Interviewer: How does a nanobody grip a surface where greasy side chains sit among charged and polar ones? That is the problem on this molybdopterin synthase sulfur carrier subunit from Desulfuromonadia.

The target sequence is MQVTIKLFAALRWKLFEEEVREYPEGTTVAQLAADLGIPAPEIGIRLVNGRHCPFEQVLQDGDTVFLMPPIGGG

The starting nanobody is QVQLQESGGGSVQPGGSLTLSCAASGYTLDVVLMGWFRQAPGKENEGVAAIVSGDGYTTYADSVKGRFTISRDNAKDTVYLRMNSLKPEDTAIYYCASFDYNRRRRSLEEYWGQGTQVTVSS

Modelled complex:
């Protein structure tokens, strides 16, 4: 399944990056974050298709995932 | 071009309240979230509160939880920050920000207001 990943610029100091990656069916947001090498504490806001979700959210084909740092720092 | 205008800042005594407003003008894209950030003298910019456009989820810095409330009026693209139980350490310039998705560029774009001063002192 294909997932569009969008990172808020603070996870990459000056740039927001967008990538399309393929994952097995049943992949969670937590597993996607691990694939990107982003430690869970650095992720404060997770959106799937514009809606807030927990790390355990199972992804679907065509989903768009936004990851952002915590508000107010870590 | 999107412009954000903050208002509602001012001076209050400790324990006081203020409500900040952020009005968007011009053309807005697909808004992902809006938030409030602040910068005190000699300190780095820090996030205060954010509200997610798609579902209204809100999140706050630990230092303001229980005292500040963020809300949004979708009909006017206006975001509010209600600040209660204000403390001297809340003194800062408060900035509104909008984080919009540009479908053509496939990028998250940031728009910032000019800031409004909040001063908490006896």
């Amino acid at each position: 399944m294909q997932v569009t990943i969008k990172l808020f610029a603070a996870l990459r100091w000056k740039l927001f990056e967008e990538e399309v990656r393929e994952y097995p069916e049943g992949t969670t947001v937590a597993q996607l974050a691990a694939d990107l090498g982003i430690p869970a504490p650095e992720i404060g806001i997770r959106l799937v298709n514009g809606r807030h979700c927990p790390f355990e959210q199972v992804l679907q084909d065509g989903d768009t995932v936004f990851l952002m740092p915590p508000i107010g720092g870590g | 071009q999107v412009q954000l205008q903050e208002s509602g800042g001012g001076s209050v005594q400790p324990g006081g309240s203020l409500t900040l407003s952020c009005a968007a003008s011009g053309y807005t894209l697909d808004v992902v979230l809006m938030g409030w950030f602040r910068q005190a003298p000699g300190k780095e910019n820090e996030g205060v509160a954010a509200i997610v456009s798609g579902d209204g989820y809100t999140t706050y810095a630990d230092s303001v939880k229980g005292r500040f409330t963020i809300s949004r009026d979708n009909a006017k693209d206006t975001v509010y920050l209600r600040m209660n139980s204000l403390k001297p350490e809340d003194t800062a310039i408060y900035y509104c920000a909008s984080f919009d998705y540009n479908r053509r560029r496939r990028s998250l774009e940031e728009y910032w207001g000019q800031g409004t001063q909040v001063t908490v002192s006896s």

Designer: It has to cover hydrophobic strand residues, such as the target's Phe8, Phe66 and Met68, while satisfying their polar neighbours. All structures and binding changes here are computed, and none is confirmed by measurement. Numbering runs sequentially along each chain, with no antibody scheme.

Interviewer: Can you tell me whether the binder mutations Val52→Ala/Arg106→Ser damage the interface?

Designer: Yes, predicted binding suffers. In CDR2, Ala52 hardly reaches the target's Leu47, which valine rests against. In CDR3, serine gives up the salt bridge to the target's Glu18, and the binder's Tyr101 also loses its hydrogen bond there. The starting design remains the parent sequence.

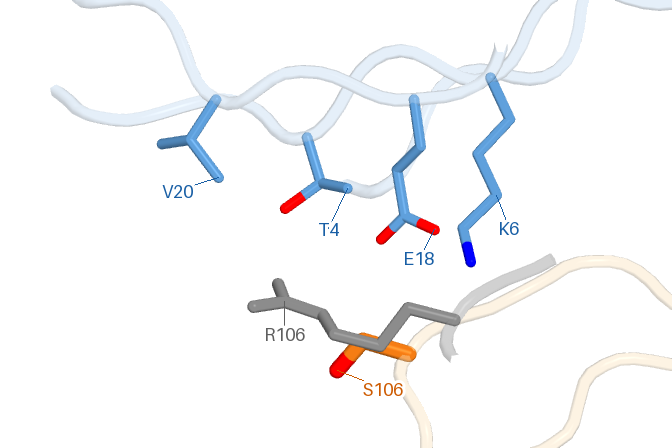
Arg106→Ser near the target's Lys6 and Glu18, with the old side chain gray, the new one orange and target residues blue. Here and below, any dashes link polar atoms that lie close in one sampled model; a bond that most other predictions lack is treated as absent in the text.

Interviewer: Is Val52→Thr/Arg106→Tyr likely to be harmful?

Designer: Yes, it is predicted to be very harmful. No reliable pose emerges, so the new contacts are unknown. Chemically, threonine puts a hydroxyl into a greasy spot, and tyrosine cannot form a salt bridge.

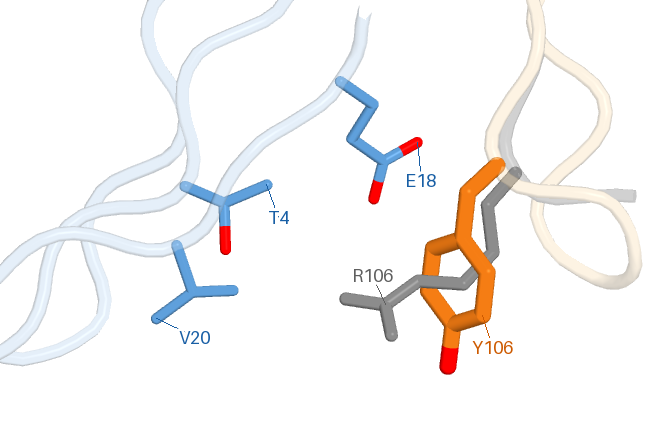
Arg106→Tyr, laid onto the earlier pose, near the target's Thr4, Glu18 and Val20.

Interviewer: If we swap in Asp55→Glu/Tyr101→Val, does the binder hold on any differently?

Designer: Yes, its predicted hold weakens, though the pose is uncertain. In the parent sequence, Asp55 hydrogen-bonds to the target's His52 backbone, and Tyr101 to the target's Lys6 and Glu18. Valine's side chain cannot make such bonds, which may contribute.

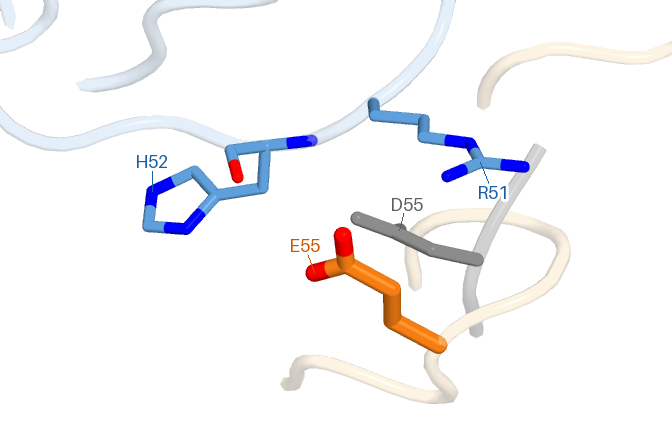
Asp55→Glu beside the target's Arg51 and His52.

Interviewer: Does Val52→Gly/Tyr101→Leu damage the interface?

Designer: Yes, modelled binding suffers. Gly52 makes no lasting contact, and Leu101 trades tyrosine's hydrogen bonds for packing against the target's Asn49. The binder shifts, pulling Val32 and Leu33 off the target's Phe66 and Met68.

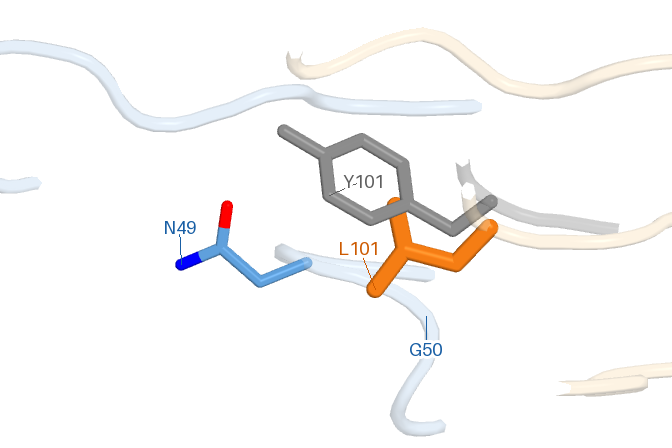
Tyr101→Leu near the target's Asn49 and Gly50, with the old binder laid onto the new pose.

Interviewer: Is Val32→Ala/Gly54→Asp likely to be harmful?

Designer: No, it is predicted to be highly beneficial, and it becomes the parent sequence. The binder settles differently: position 32, in CDR1, moves from the target's Phe66 to its Gly50. Where Gly54 only grazes the surface, aspartate lies against the target's Arg51 and hydrogen-bonds to the His52 backbone. Framework Phe37 also gains the target's Phe8. A small side chain may allow this approach while an acid suits the basic loop, but their shares cannot be separated.

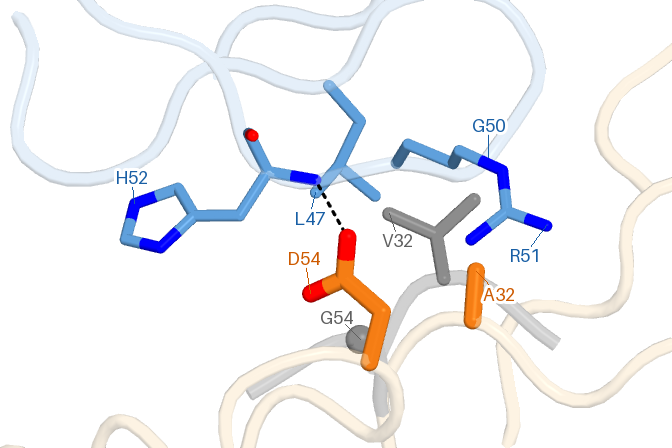
Val32→Ala/Gly54→Asp near the target's Gly50, Arg51 and His52, with the old binder laid onto the new pose.

Interviewer: With Leu33→Tyr/Phe99→Trp, does the binder hold on any differently?

Designer: Yes, its predicted hold is far weaker. Tyr33 reaches the target's Ile45 and Met68, which leucine only brushes. But Trp99 finds no stable contact, whereas phenylalanine sits against the target's Phe8 and Phe66. The binder's Ala32, Phe37 and Asp54 lose contacts too, suggesting that the added bulk unseats it.

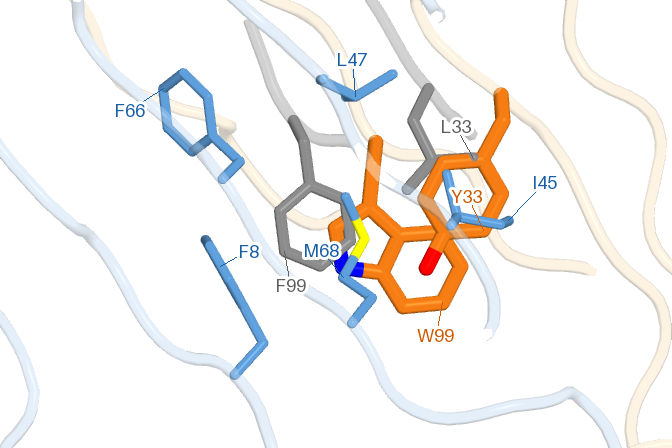
Leu33→Tyr/Phe99→Trp among the target's Phe8, Ile45, Phe66 and Met68.

Interviewer: Would Phe99→Val/Ser107→Arg damage the interface?

Designer: Yes, computed binding suffers. Arg107, replacing a barely engaged serine, forms a salt bridge with the target's Glu18. However, Val99 keeps only the target's Phe66, losing Phe8, and the binder's Leu108 loses its backbone hydrogen bond to the target's Lys6. The new charge pair apparently cannot compensate.

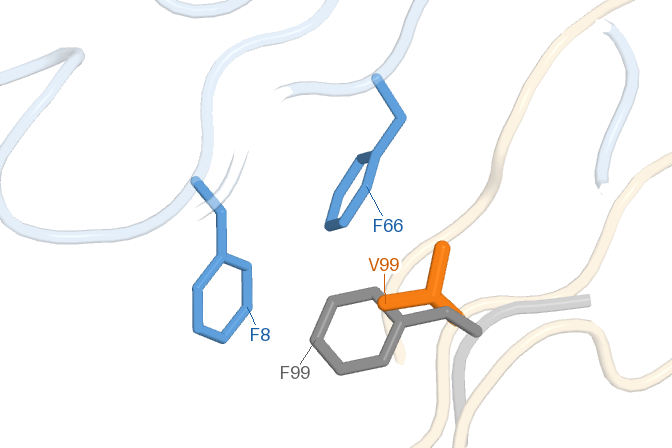
Phe99→Val beside the target's Phe8 and Phe66.

Interviewer: Is Ser107→Thr/Leu108→Ile likely to be harmful?

Designer: No, it is predicted to be beneficial, and both mutations join the parent sequence. Thr107 hydrogen-bonds to the target's Glu18, which serine does not. Ile108 keeps leucine's backbone bond to the target's Lys6 and its packing on Phe66, while the binder's Leu33 and Phe99 gain the target's Met68. Both new residues branch at the beta carbon, which may steady an extended backbone beside the target's strands.

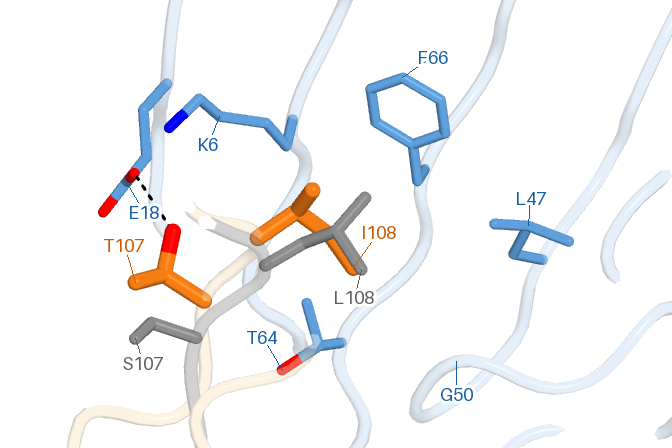
Ser107→Thr/Leu108→Ile near the target's Lys6, Glu18, Thr64 and Phe66.

Interviewer: If we swap in Phe99→Met/Ile108→Trp, does the grip change?

Designer: Yes, the modelled grip is much poorer. Met99 keeps the target's Phe8 and Phe66 but misses Met68. Trp108 spreads over more of the target, including Leu47 and Gly50, yet loses the backbone bond to Lys6. The binder's Thr107 also lets go of the target's Glu18, so the large ring may displace this stretch.

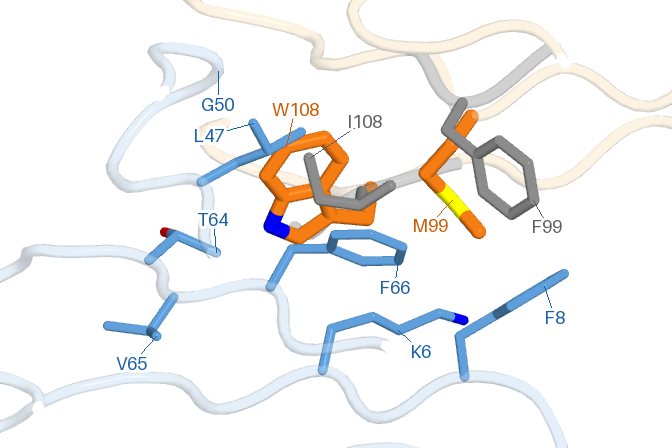
Phe99→Met/Ile108→Trp among the target's Lys6, Phe8, Leu47 and Phe66.

Interviewer: Can you tell me whether Tyr101→Ile/Ile108→Leu damages the interface?

Designer: Yes, predicted binding suffers greatly. In the parent sequence, Tyr101 now hydrogen-bonds to the target's Asn49 and lies against Asn49, Gly50 and Thr64. Isoleucine loses that bond and the Thr64 contact. Leu108 keeps isoleucine's contacts, which points toward position 101 without isolating it.

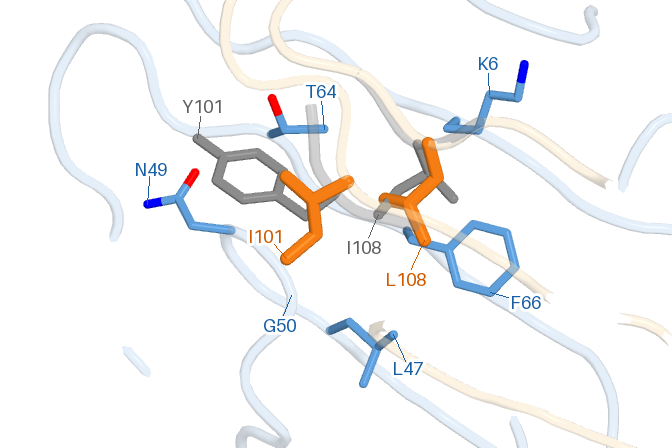
Tyr101→Ile/Ile108→Leu near the target's Lys6, Asn49, Gly50 and Phe66.

Interviewer: Is Asp55→Asn/Arg106→Trp likely to be harmful?

Designer: Yes, it is predicted to be very harmful, and the contacts do not explain why. Asn55 still hydrogen-bonds to the target's His52. Trp106, like arginine in this pose, touches the target's Gly62 and bonds through its backbone to Thr64. Both mutations remove a charge, which might matter.

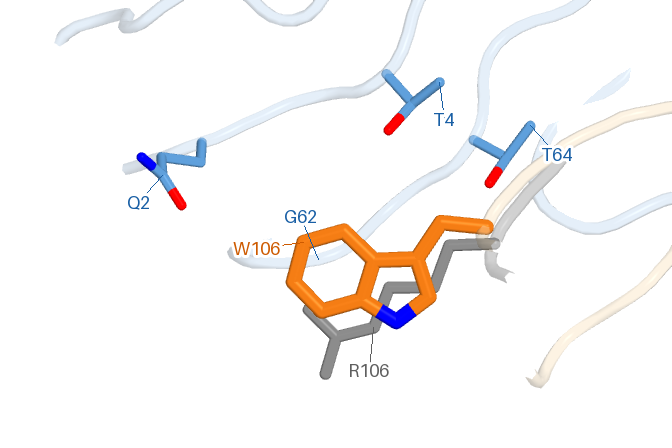
Arg106→Trp near the target's Thr4, Gly62 and Thr64.

Interviewer: With Tyr101→Thr/Arg106→Tyr, does the binder hold on any differently?

Designer: Yes, it is expected to lose much of its hold. Thr101 leaves the target's Asn49 and Gly50 for Phe66. Tyr106 merely grazes the target's Glu18, giving up Gly62 and the Thr64 backbone bond. The binder's Ala32 and Phe37 also lose their partners, so the disruption seems to spread beyond CDR3.

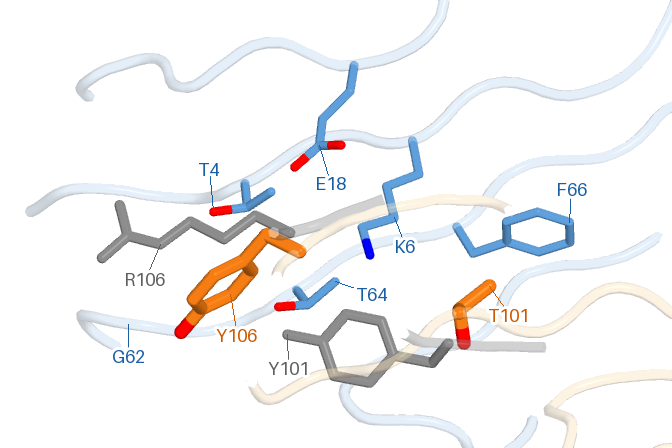
Tyr101→Thr/Arg106→Tyr near the target's Glu18, Thr64 and Phe66, with the old binder laid onto the new pose.

Interviewer: Does Tyr101→Leu/Thr107→Tyr damage the interface?

Designer: Yes, computed binding suffers badly. Leu101 only rests on the target's Asn49, and Tyr107 only rests on its Glu18, so each gives up a hydrogen bond. The binder's Glu110 also comes near the target's Glu17, probably adding repulsion.

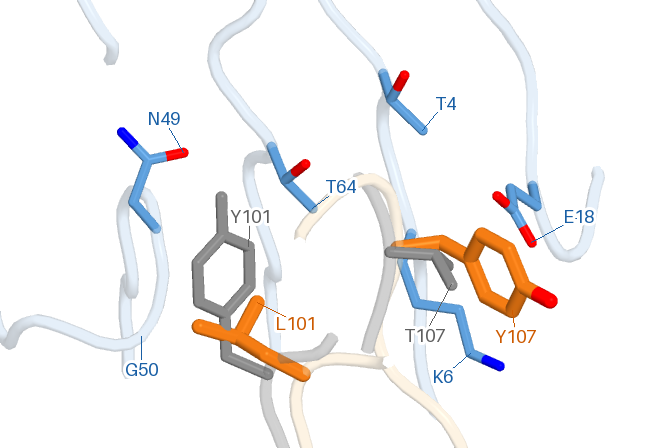
Tyr101→Leu/Thr107→Tyr near the target's Glu18, Asn49, Gly50 and Thr64.

Interviewer: Is Asp55→Gly/Tyr101→Phe likely to be harmful?

Designer: Yes, it is predicted to be harmful. Phe101 preserves the ring's packing but, lacking a hydroxyl, loses the bond to the target's Asn49. Gly55 drops the target's His52, and neighbouring Asp54 comes off the target's Arg51. Either site could account for the decline.

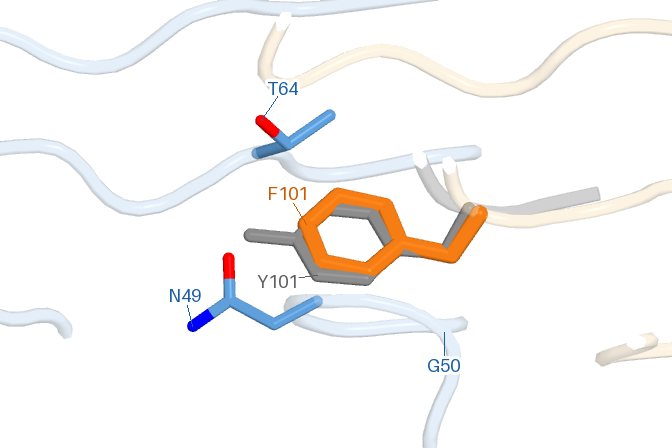
Tyr101→Phe beside the target's Asn49, Gly50 and Thr64.

Interviewer: If we swap in Phe99→Tyr/Ile108→Val, does the grip change?

Designer: Yes, the predicted grip is far weaker. Tyr99 stays on the target's Phe8 and Phe66 but loses Met68, while Val108 retains isoleucine's contacts. Framework Trp112 slips off the target's Phe8. A hydroxyl may be unwelcome in this greasy patch, though the contact changes look modest for such a drop.

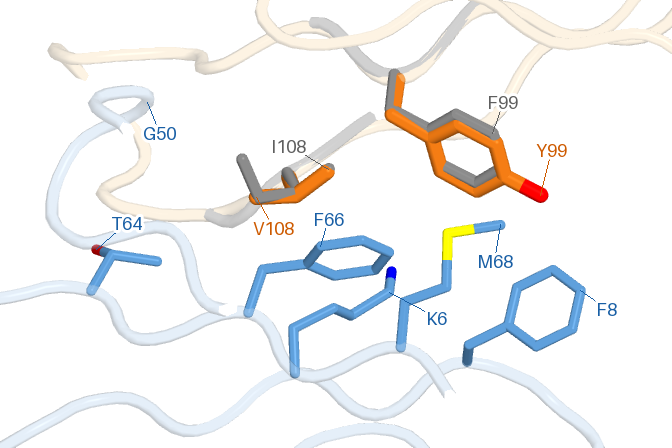
Phe99→Tyr/Ile108→Val among the target's Lys6, Phe8, Phe66 and Met68.

Interviewer: Would Ala32→Met/Arg106→Met damage the interface?

Designer: Yes, modelled binding suffers severely. Met32 adds the target's Leu47 and Phe66 to alanine's Gly50 contact, but Met106 loses the backbone bond to the target's Thr64. The binder's Tyr101 and Thr107 lose their hydrogen bonds too. Extra greasy contact seems a poor trade for that network.

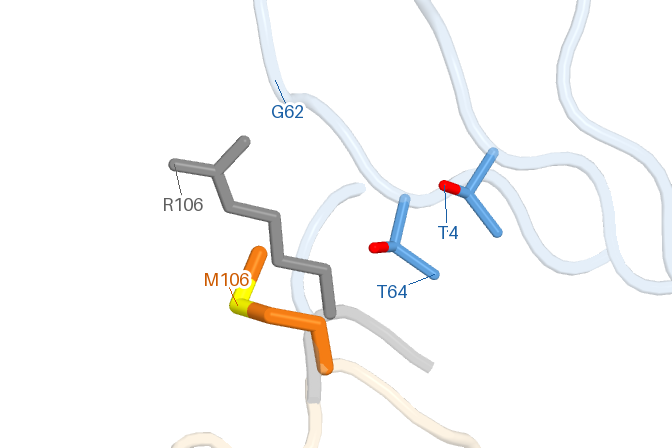
Arg106→Met near the target's Thr4, Gly62 and Thr64.

Interviewer: Is Asp55→Tyr/Tyr57→Asn likely to be harmful?

Designer: Yes, it is expected to be harmful. Both original residues lie against the target's His52, with aspartate hydrogen-bonding to it. Tyr55 finds no steady partner, Asn57 scarcely reaches the histidine, and the binder's Val52 loses it too. CDR2 apparently stops cradling that ring.

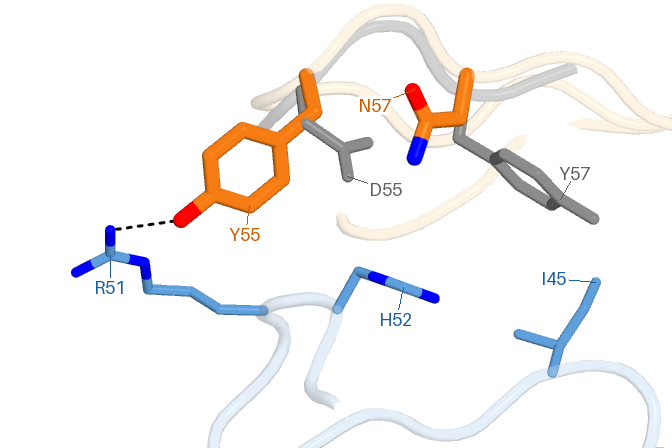
Asp55→Tyr/Tyr57→Asn near the target's Ile45, Arg51 and His52.

Interviewer: With Thr59→Asn/Thr107→Ile, does the binder hold on any differently?

Designer: Yes, its computed hold weakens. Asn59 keeps threonine's packing on the target's Ile71 and adds a bond to its backbone, and the binder's Glu110 gains a salt bridge to the target's Lys6. But Ile107 has no hydroxyl for the target's Glu18, and the binder's Phe99 leaves the target's Met68. Those losses may outweigh the gains.

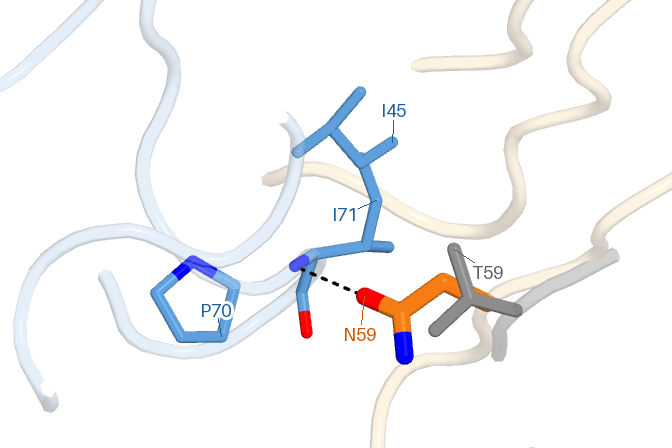
Thr59→Asn beside the target's Ile45, Pro70 and Ile71.

Interviewer: Can you tell me whether Arg106→Tyr/Ile108→Tyr damages the interface?

Designer: Yes, predicted binding suffers greatly. Tyr106 keeps the backbone bond to the target's Thr64 but leaves Gly62. Tyr108 packs widely and hydrogen-bonds to the target's backbone at Asn49, Gly50 and Thr64, yet loses the backbone bond to Lys6. As with tryptophan, a large ring here may pull the chain out of line.

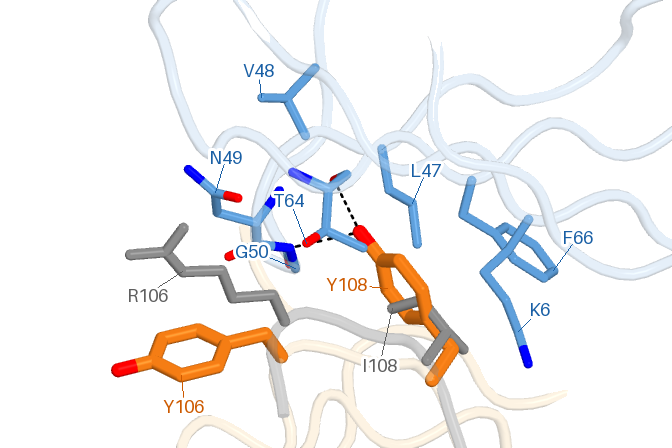
Arg106→Tyr/Ile108→Tyr among the target's Lys6, Asn49, Gly50, Thr64 and Phe66.

Interviewer: Which design comes out best?

Designer: The one carrying Val32→Ala/Gly54→Asp/Ser107→Thr/Leu108→Ile. It is predicted to bind far better than the start, with a confidently modelled interface.

Its sequence is QVQLQESGGGSVQPGGSLTLSCAASGYTLDVALMGWFRQAPGKENEGVAAIVSDDGYTTYADSVKGRFTISRDNAKDTVYLRMNSLKPEDTAIYYCASFDYNRRRRTIEEYWGQGTQVTVSS

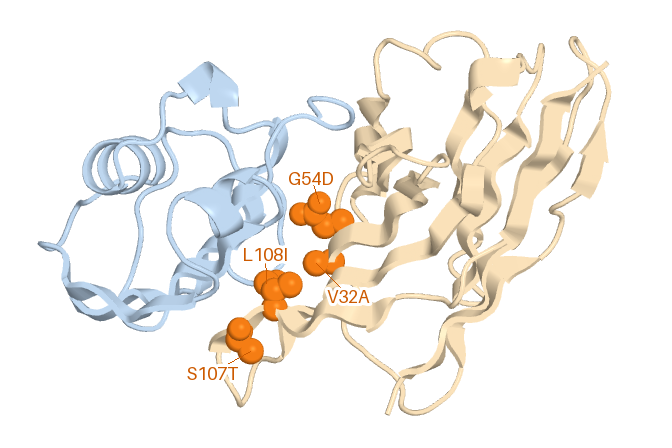
The whole final complex, with the target pale blue, the binder pale orange and side chains that differ from the start as orange spheres.

Interviewer: What does this target want from a binder?

Designer: The predictions favor a snug hydrophobic centre. Phenylalanine at binder position 99 covers the target's Phe8, Phe66 and Met68, supported by the binder's Leu33, Phe37 and Trp112. Isoleucine at 108 packs on the target's Phe66 while its backbone bonds to Lys6.

Around that centre, they favor matched polar partners: Tyr101 for the target's Asn49, Arg106 along its Gly62 and Thr64, Thr107 for its Glu18, and Glu110 for its Arg12. The target's loop from Gly50 to His52 suits a small residue at binder position 32, aspartates at 54 and 55, and tyrosine at 57.

They disfavor bulky rings at 108, replacing Phe99 or Arg106, and removing the hydroxyl at 101 or 107, even when new contacts appear. Because every trial pairs mutations, these preferences for individual positions remain inferences.